# Side-chain swaps in a nanobody against a toxin

The target is a toxin, with this sequence: MIKFEFDENKSRSNLEKHGIDFHTAQGLWNDSDLIEIPANTSDEPRYLVVGLLNGKHWSGVITYRGTNIRIISVRRSRKAEVSLYESA

The starting nanobody, numbered sequentially like the target, is: QVQLVESGGGSVQAGGSLRLSCAASGSTFSDLVIGWFRQAPGKEREGVAALRVRAGIPYYANSVKGRFTVSLDNAKNTVYLQMNSLKPEDTALYYCAASDPAIIAFLRERSYDYWGQGTQVTVSA

Co-folded model of the target and the binder:
């Protein structure tokens, strides 16, 4: 239903750096408590999503491209981001 | 301040279809996040589907994926919930909700500031 797009090279480097690739990160959209926070951008709007996946909080930077979600980066959530997730 | 008017509720037999409508006014439609929620008797209200209007990509609760579809009519400032393959457990009072927030949890009712009156959907076995 949701279609994702991303740079495969970026997904591989994200796995090396942060311990998750963008294929696995798509599981965040199964979290019914996922939150979305607008990022301050000039042209193309970006959002930070925060959710639970496999017992851990992850934060992803995304943009919307037509009917696709483009994943830009994913990392473990920071304490402040977890707090927003818990309080939202 | 946003006003929301739901319509389209009714009674159908299991396997049937209904289409709910939510007309929004009082704010720029493309700035809204709009969600559909439902409350069955004796249960807490739960998120069903939602979308950021500008993005046009809906999020669905797992219990309705593949059966329910959200669509938009920007000219009428209206969001639709097409409900197919209805089951008795879909019986509930359905609400439309809206917000124009910085932070959104799409399927959590706390994220929504404005609510419609609700429209009843009853699915008989």
């Amino acid at each position: 239903m949701i279609k994702f797009e991303f740079d495969e090279n970026k997904s591989r480097s994200n796995l090396e750096k942060h311990g998750i690739d963008f294929h696995t990160a798509q599981g965040l959209w199964n979290d019914s408590d996922l939150i979305e926070i607008p990022a301050n951008t000039s042209d193309e709007p970006r959002y930070l999503v925060v959710g639970l996946l496999n017992g851990k909080h992850w934060s992803g930077v995304i943009t919307y491209r037509g009917t696709n979600i483009r994943i830009i980066s994913v990392r473990r959530s920071r304490k402040a981001e977890v707090s927003l997730y818990e309080s939202a | 301040q946003v006003q929301l008017v739901e319509s389209g509720g009714g009674s159908v037999q299991a396997g049937g279809s209904l289409r709910l409508s939510c007309a929004a006014s009082g704010s720029t439609f493309s700035d809204l996040v709009i969600g559909w929620f439902r409350q069955a008797p004796g249960k807490e209200r739960e998120g069903v589907a939602a979308l950021r209007v500008r993005a046009g990509i809906p999020y669905y609760a797992n219990s309705v994926k593949g059966r329910f579809t959200v669509s938009l009519d920007n000219a009428k400032n209206t969001v639709y919930l097409q409900m197919n393959s209805l089951k008795p457990e879909d019986t509930a009072l359905y609400y439309c909700a809206a917000s124009d927030p910085a932070i959104i949890a799409f399927l959590r009712e706390r994220s929504y500031d404005y609510w419609g009156q609700g429209t009843q959907v009853t699915v008989s076995a």

All structures and outcomes are computed, with each effect inferred by comparing predicted interfaces rather than measured.

## Ile103 to Leu, Ile104 to Glu

These swaps undermine the predicted interaction, so the starting design remains the incumbent. In its CDR3, Ile103 rests against target Ile37 and Leu84, while Ile104 pairs backbone to backbone with target Glu36. The variant cannot be placed reliably. A new carboxylate beside Glu36 may be repelled, though the leucine could also contribute.

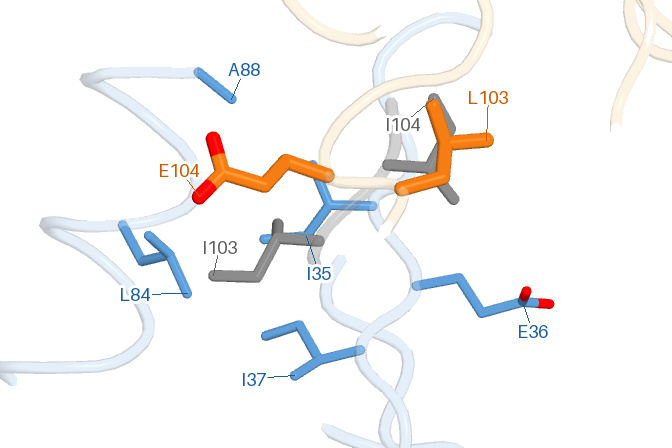
Ile103 to Leu and Ile104 to Glu near target Glu36, Ile37 and Leu84, with old side chains gray, new ones orange and target residues blue. Each close-up shows one of several predicted models, with close polar atoms joined by dashes; some don't hold up in repeat predictions, and the text doesn't count them.

## Ala102 to Leu, Ile103 to Asp, Phe106 to Asp

This variant's complex is likely far looser than the incumbent's, and its geometry is uncertain. Binder Ala102 only grazed target residues 36 to 38. The aspartates are the likelier culprits, putting charge where Ile103 met nonpolar target side chains and Phe106 lay against the acidic target Glu36.

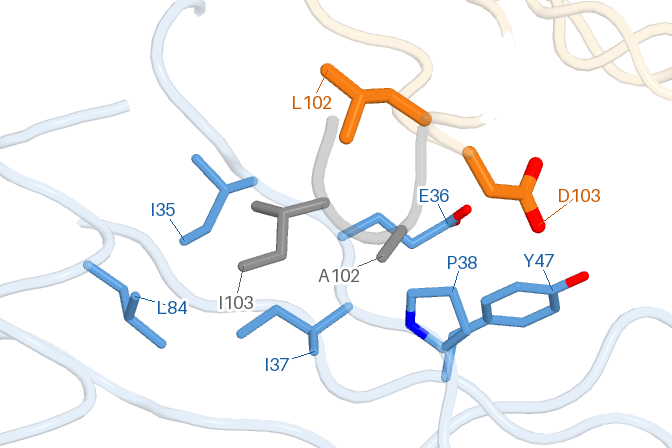
Ala102 to Leu and Ile103 to Asp, overlaid on the earlier pose, near target Ile37, Pro38 and Leu84.

## Phe106 to Thr, Arg108 to Lys

This pair is a large predicted regression from the incumbent, with no dependable binding mode. Binder Arg108 formed a salt bridge with target Asp33 and leaned on Ala88. Lysine keeps the charge but lacks the broad guanidinium group, while threonine gives up the ring that covered target Glu36.

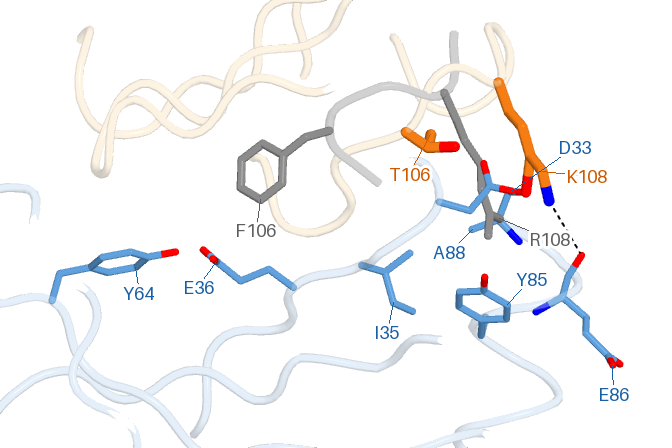
Phe106 to Thr and Arg108 to Lys near target Asp33, Glu36 and Ala88.

## Arg54 to Ser, Ile57 to Val, Tyr59 to Asn

Relative to the incumbent, these CDR2 swaps make a far better predicted binder, and all are carried forward. Binder position 54 makes no lasting contact either way. Val57 keeps target Tyr64 and Thr67, trading Asn68 for the nonpolar Ile2 and Ile69. Asn59 loses the tyrosine's hydrogen bonds to target Trp29 and Tyr64, but binder framework residues Asn62 and Lys65 now bond to the backbone of target Asn30 and Trp29, respectively. Smaller side chains may let this flank settle closer, though no swap is isolated.

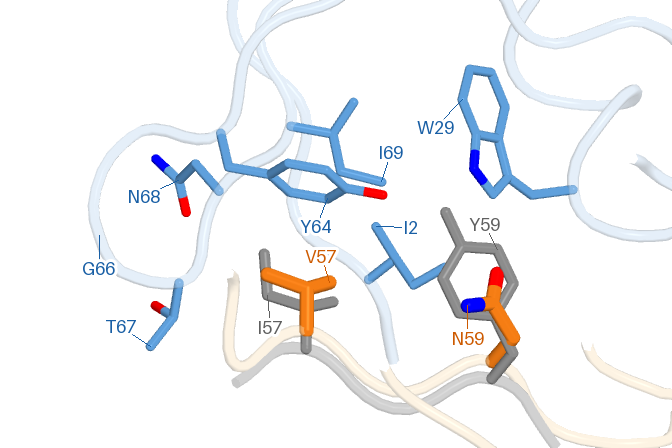
Ile57 to Val and Tyr59 to Asn near target Ile2, Trp29, Tyr64 and Ile69.

## Arg52 to Lys, Ala55 to Ser, Arg110 to Lys

With these swaps, predicted binding comes out stronger, and the variant becomes the incumbent. Binder Lys52 preserves the salt bridge to target Glu36 and shifts from Tyr47 to Tyr64, which Ser55 touches as alanine did. Binder positions 110 and 65 lose their hydrogen bonds to the backbone of target Ser87 and Trp29, respectively. The contacts do not readily explain the gain.

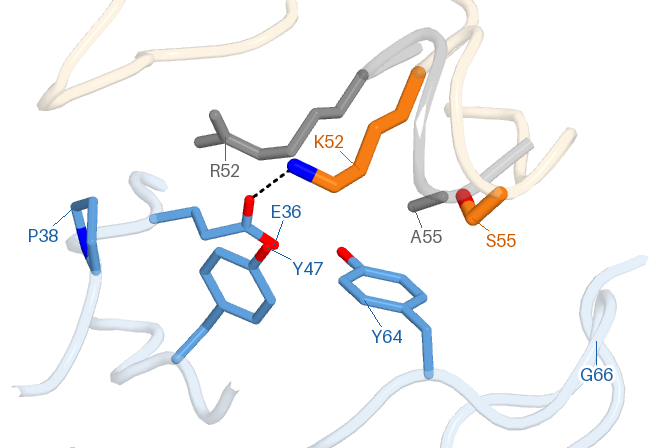
Arg52 to Lys and Ala55 to Ser near target Glu36, Tyr47 and Tyr64.

## Pro58 to Trp, Asn59 to Pro, Arg108 to Asn

These swaps may render the binder far less potent than the incumbent. Binder positions 58 and 59 remain marginal contacts. Arg108, however, was bridging to target Asp33 and bonding to the backbone of Asp33, Tyr85 and Ala88. The shorter, neutral asparagine retains only the Ala88 bond, which plausibly explains much of the loss.

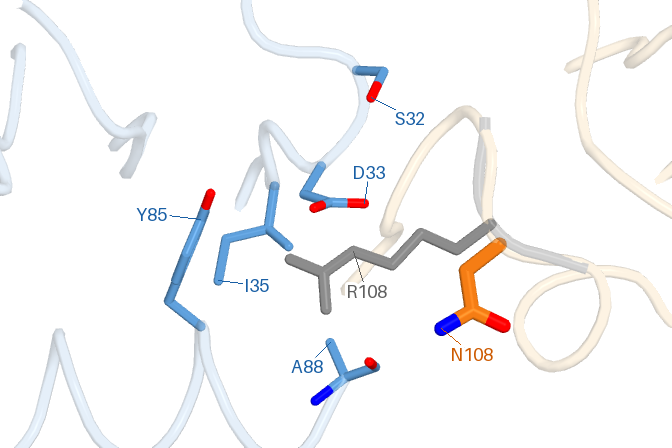
Arg108 to Asn near target Asp33, Tyr85 and Ala88.

## Ile104 to Phe, Ala105 to Val

This pair severely undermines the modelled interaction and leaves the binder's position unresolved. Binder Ile104 and Ala105 lay along the target strand at Glu36 and Ile35, respectively. Extra bulk at either position could push the paired backbones apart.

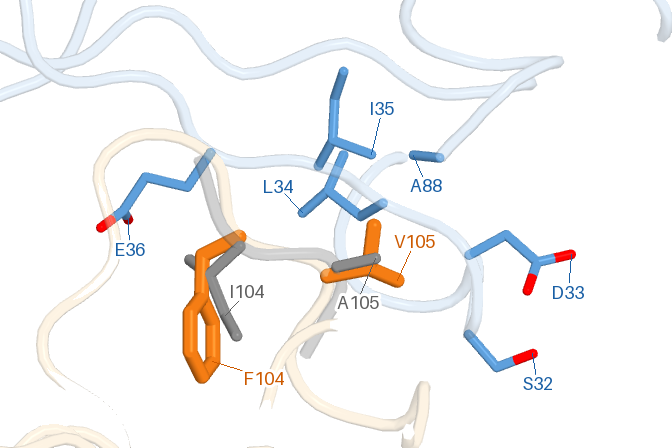
Ile104 to Phe and Ala105 to Val near target Ile35 and Glu36.

## Val57 to Leu, Asn59 to His, Ile104 to Gly

The resulting complex is likely much looser than the incumbent's. Binder Leu57 loses target Thr67, and His59 finds no steady partner. Gly104 keeps the backbone bond to target Glu36, but binder Ile103 and Leu107 slip off target Ile37 and Ser32. Glycine's flexibility may loosen the loop.

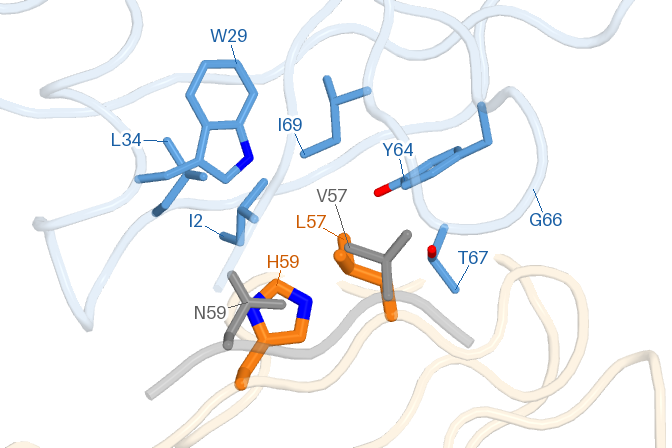
Val57 to Leu and Asn59 to His near target Trp29, Tyr64, Thr67 and Ile69.

## Ala102 to Phe, Ile104 to Val, Arg108 to Gly

Here the prediction is a steep regression, without a trustworthy pose. Glycine cannot replace binder Arg108's network around target Asp33. That may suffice, although the changes at 102 and 104, both beside target Glu36, cannot be cleared.

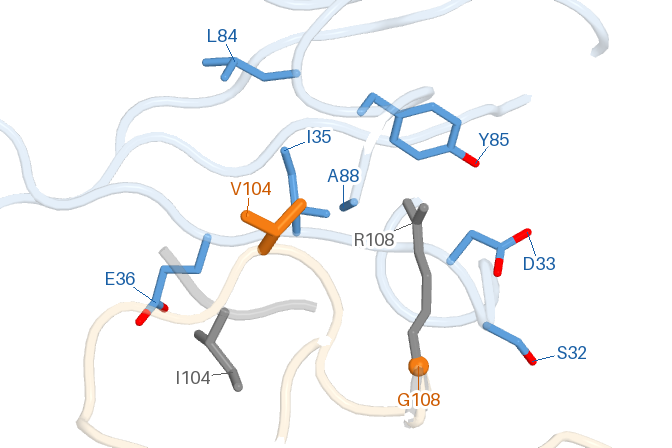
Ile104 to Val and Arg108 to Gly, overlaid on the earlier pose, near target Asp33 and Glu36.

## Phe106 to Pro, Leu107 to Phe, Arg108 to Gly

Against the incumbent, these swaps make a far poorer predicted binder that has no settled placement. Besides losing the arginine, the binder exchanges the ring against target Glu36 for a backbone-constraining proline and adds bulk beside target Ser32.

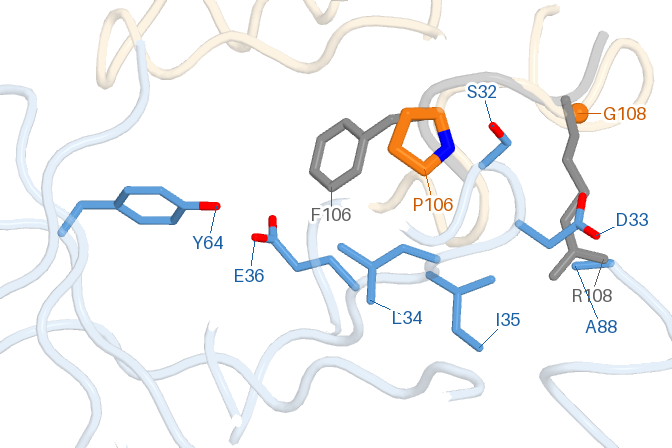
Phe106 to Pro and Arg108 to Gly, overlaid on the earlier pose, near target Asp33 and Glu36.

## Pro58 to Tyr, Leu107 to Ile, Arg108 to Tyr

With this set, computed binding comes out far weaker, and no convincing complex emerges. Binder Pro58 only brushed target Ile2, and the swap beside target Ser32 is conservative. Suspicion falls on Tyr108, which cannot form a salt bridge with target Asp33.

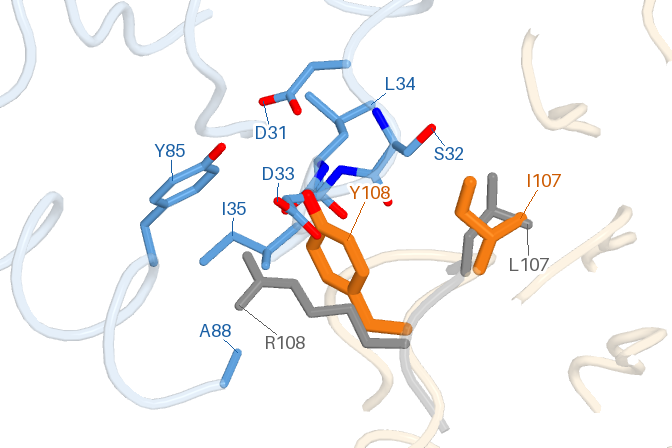
Leu107 to Ile and Arg108 to Tyr, overlaid on the earlier pose, near target Ser32 and Asp33.

## Ala102 to Asn, Ile103 to Val

These swaps may leave the binder less potent than the incumbent. Binder Asn102 skims target residues 36 to 38 as alanine did, while Val103 keeps target Ile37 and adds Leu84. The contacts do not explain the decline, though a polar amide may suit the neighborhood of target Pro38 poorly.

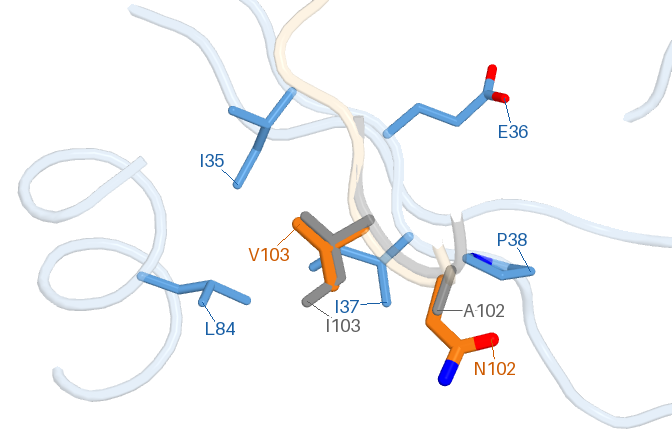
Ala102 to Asn and Ile103 to Val near target Ile37, Pro38 and Leu84.

## Ile103 to Leu, Ile104 to Leu, Arg108 to Leu

These leucines greatly undermine the predicted interaction, and the pose becomes unreliable. Binder Leu108 offers target Asp33 neither charge nor side-chain hydrogen bonds. Losing the strand-favoring, beta-branched isoleucines beside target Glu36 and Ile37 may compound the damage.

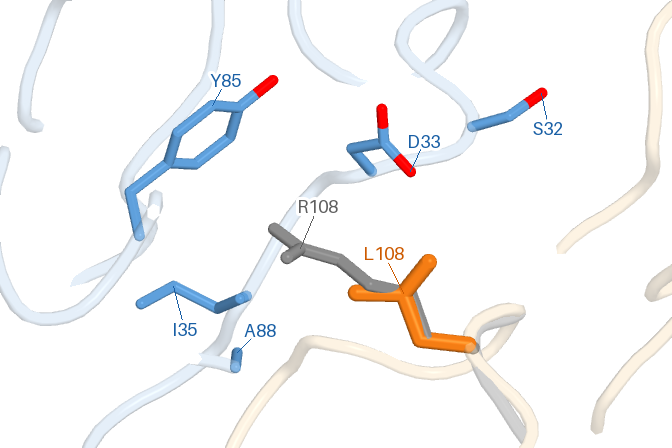
Arg108 to Leu, overlaid on the earlier pose, near target Asp33, Tyr85 and Ala88.

## Ala102 to Val, Leu107 to Ile

This complex is likely tighter than the incumbent's, and both swaps are kept. Binder Val102 turns a glancing touch into nonpolar packing against target Pro38, and Ile107 stays on target Ser32. Binder Asn59 gains a bond to the backbone of target Asp31 and contact with Ser32, while Val57 leaves target Tyr64 and Thr67. Either swap could drive the gain, but Ile107 is evidently tolerable, supporting the earlier suspicion of Tyr108.

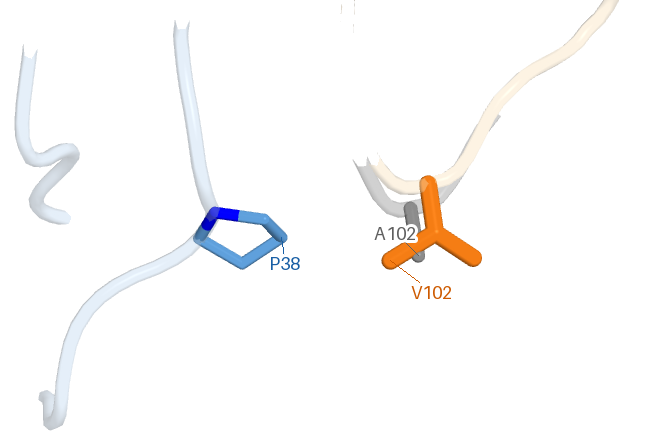
Ala102 to Val beside target Pro38.

## Asp100 to Asn, Val102 to Pro, Ile107 to Leu

This variant is a predicted step back from the incumbent. Binder position 100 stays off the target, Pro102 still meets target Pro38, and Leu107 still meets Ser32. The difference may lie farther away, where binder Asn59 loses target Asp31 and Ser32, and Lys65 loses the backbone of target Asn30.

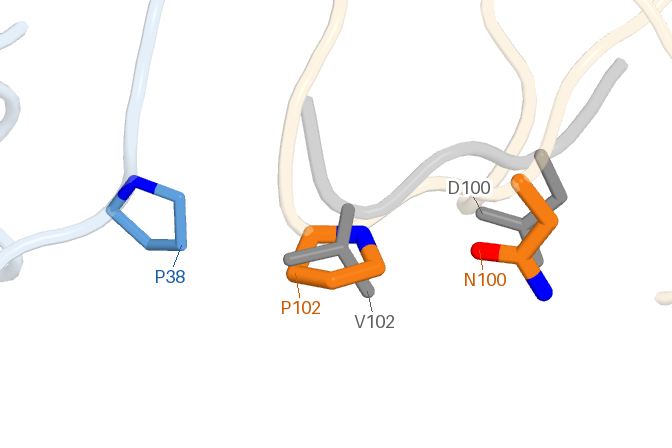
Asp100 to Asn and Val102 to Pro, with target Pro38.

## Pro58 to Gly, Val102 to Pro, Ile107 to Leu

Compared with the incumbent, these swaps give a poorer predicted binder. Binder Gly58 and Pro102 only graze target Ile2 and Pro38, where their predecessors packed. The same Asn59 and Lys65 contacts disappear, hinting that Val102, Ile107 or both help seat that flank of the binder.

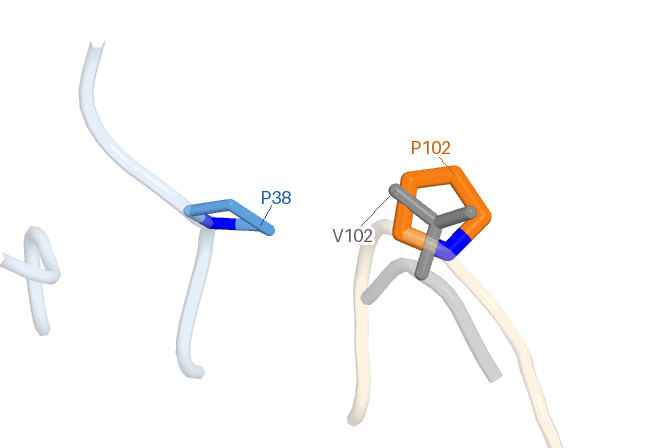
Val102 to Pro beside target Pro38.

## Lys52 to Thr, Pro58 to Arg

With this pair, predicted binding comes out much weaker, and the binder finds no clear position. Threonine cannot replace binder Lys52's salt bridge to target Glu36, and Arg58 brings a long, charged side chain to the nonpolar target Ile2. Either could be responsible.

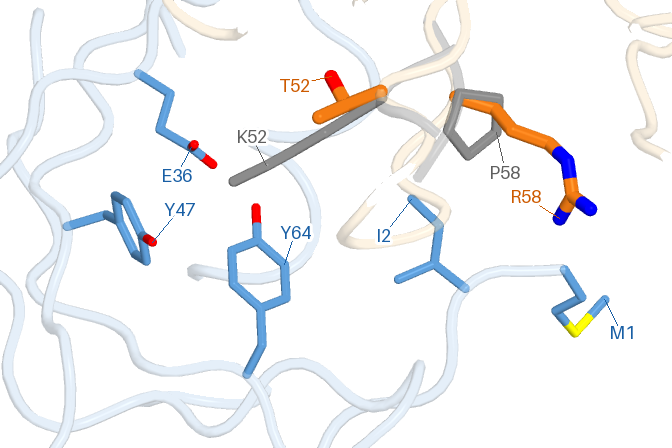
Lys52 to Thr and Pro58 to Arg, overlaid on the earlier pose, near target Ile2, Glu36 and Tyr64.

## Pro101 to Glu, Val102 to Pro

Together these may render the binder far less potent than the incumbent. Binder Glu101 makes no steady contact and Pro102 keeps target Pro38, but Asn59 loses its bond to target Asp31 and Phe106 moves from target Leu34 to Glu36. The contacts hardly explain so large a drop; shifting the proline may reshape CDR3.

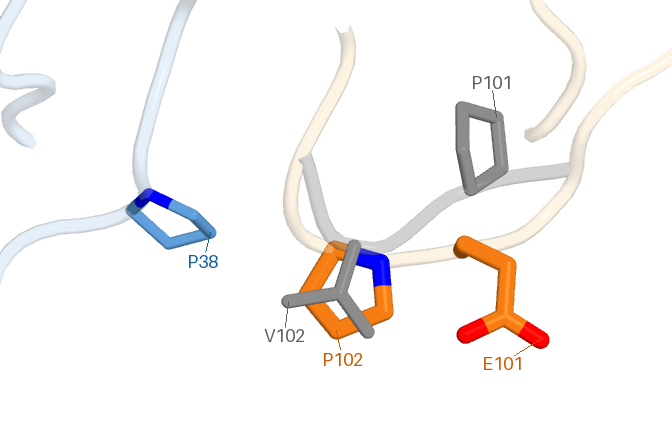
Pro101 to Glu and Val102 to Pro, with target Pro38.

## Ser55 to Asn, Asn59 to Ser, Arg108 to Lys

These swaps sharply undermine the computed interaction, leaving no credible pose. Binder Asn55 adds bulk against target Tyr64, and Ser59 may be too short to reach target Asp31. Lys108 probably cannot span the backbone groups that arginine engaged around target Asp33, Tyr85 and Ala88.

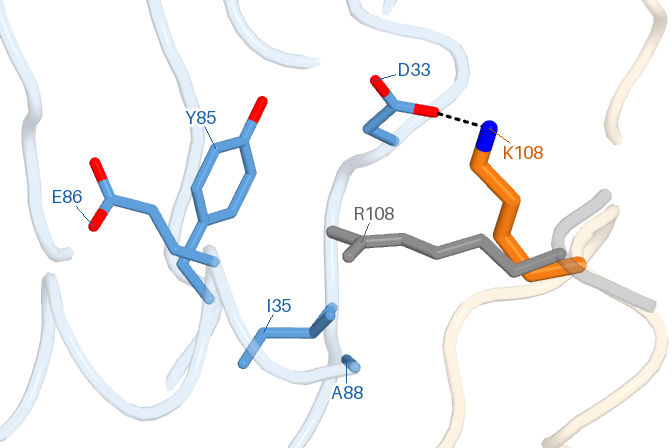
Arg108 to Lys near target Asp33, Tyr85 and Ala88.

## What the target wants from a binder

The best design carries Arg52 to Lys, Arg54 to Ser, Ala55 to Ser, Ile57 to Val, Tyr59 to Asn, Ala102 to Val, Leu107 to Ile and Arg110 to Lys. It is predicted to bind far better than the start, with a confidently modelled interface.

Its sequence is: QVQLVESGGGSVQAGGSLRLSCAASGSTFSDLVIGWFRQAPGKEREGVAALKVSSGVPNYANSVKGRFTVSLDNAKNTVYLQMNSLKPEDTALYYCAASDPVIIAFIREKSYDYWGQGTQVTVSA

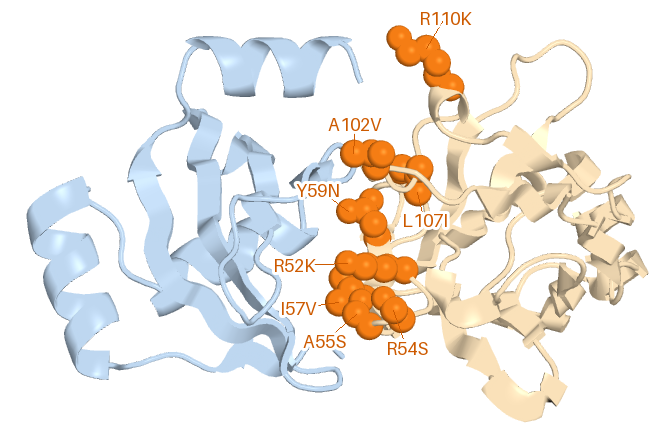
The final complex, with the target pale blue, the binder pale orange and side chains that differ from the start as orange spheres.

Because swaps always came in groups, individual preferences are inferences. The predictions favor a CDR3 that follows the target's strand, with Ile104 pairing with the backbone of target Glu36. Around it they favor nonpolar side chains: Val102 on target Pro38, Ile103 on Ile37 and Leu84, Phe106 on Leu34, and Ile107 on Ser32.

They also favor positive partners for the target's acids: binder Lys52 for Glu36, and Arg108 for Asp33 and the nearby backbone. Every variant replacing Arg108 fares far worse, even with lysine. In CDR2, compact Ser55, Val57, Pro58 and Asn59 suit target Tyr64, Ile69, Ile2 and Asp31, respectively, while the framework adds hydrogen bonds to target Asn30 and Ser32.

The predictions argue against acidic swaps in CDR3, proline at binder position 102, bulky residues at 58, and replacing Ile103, Ile104, Phe106 or, above all, Arg108.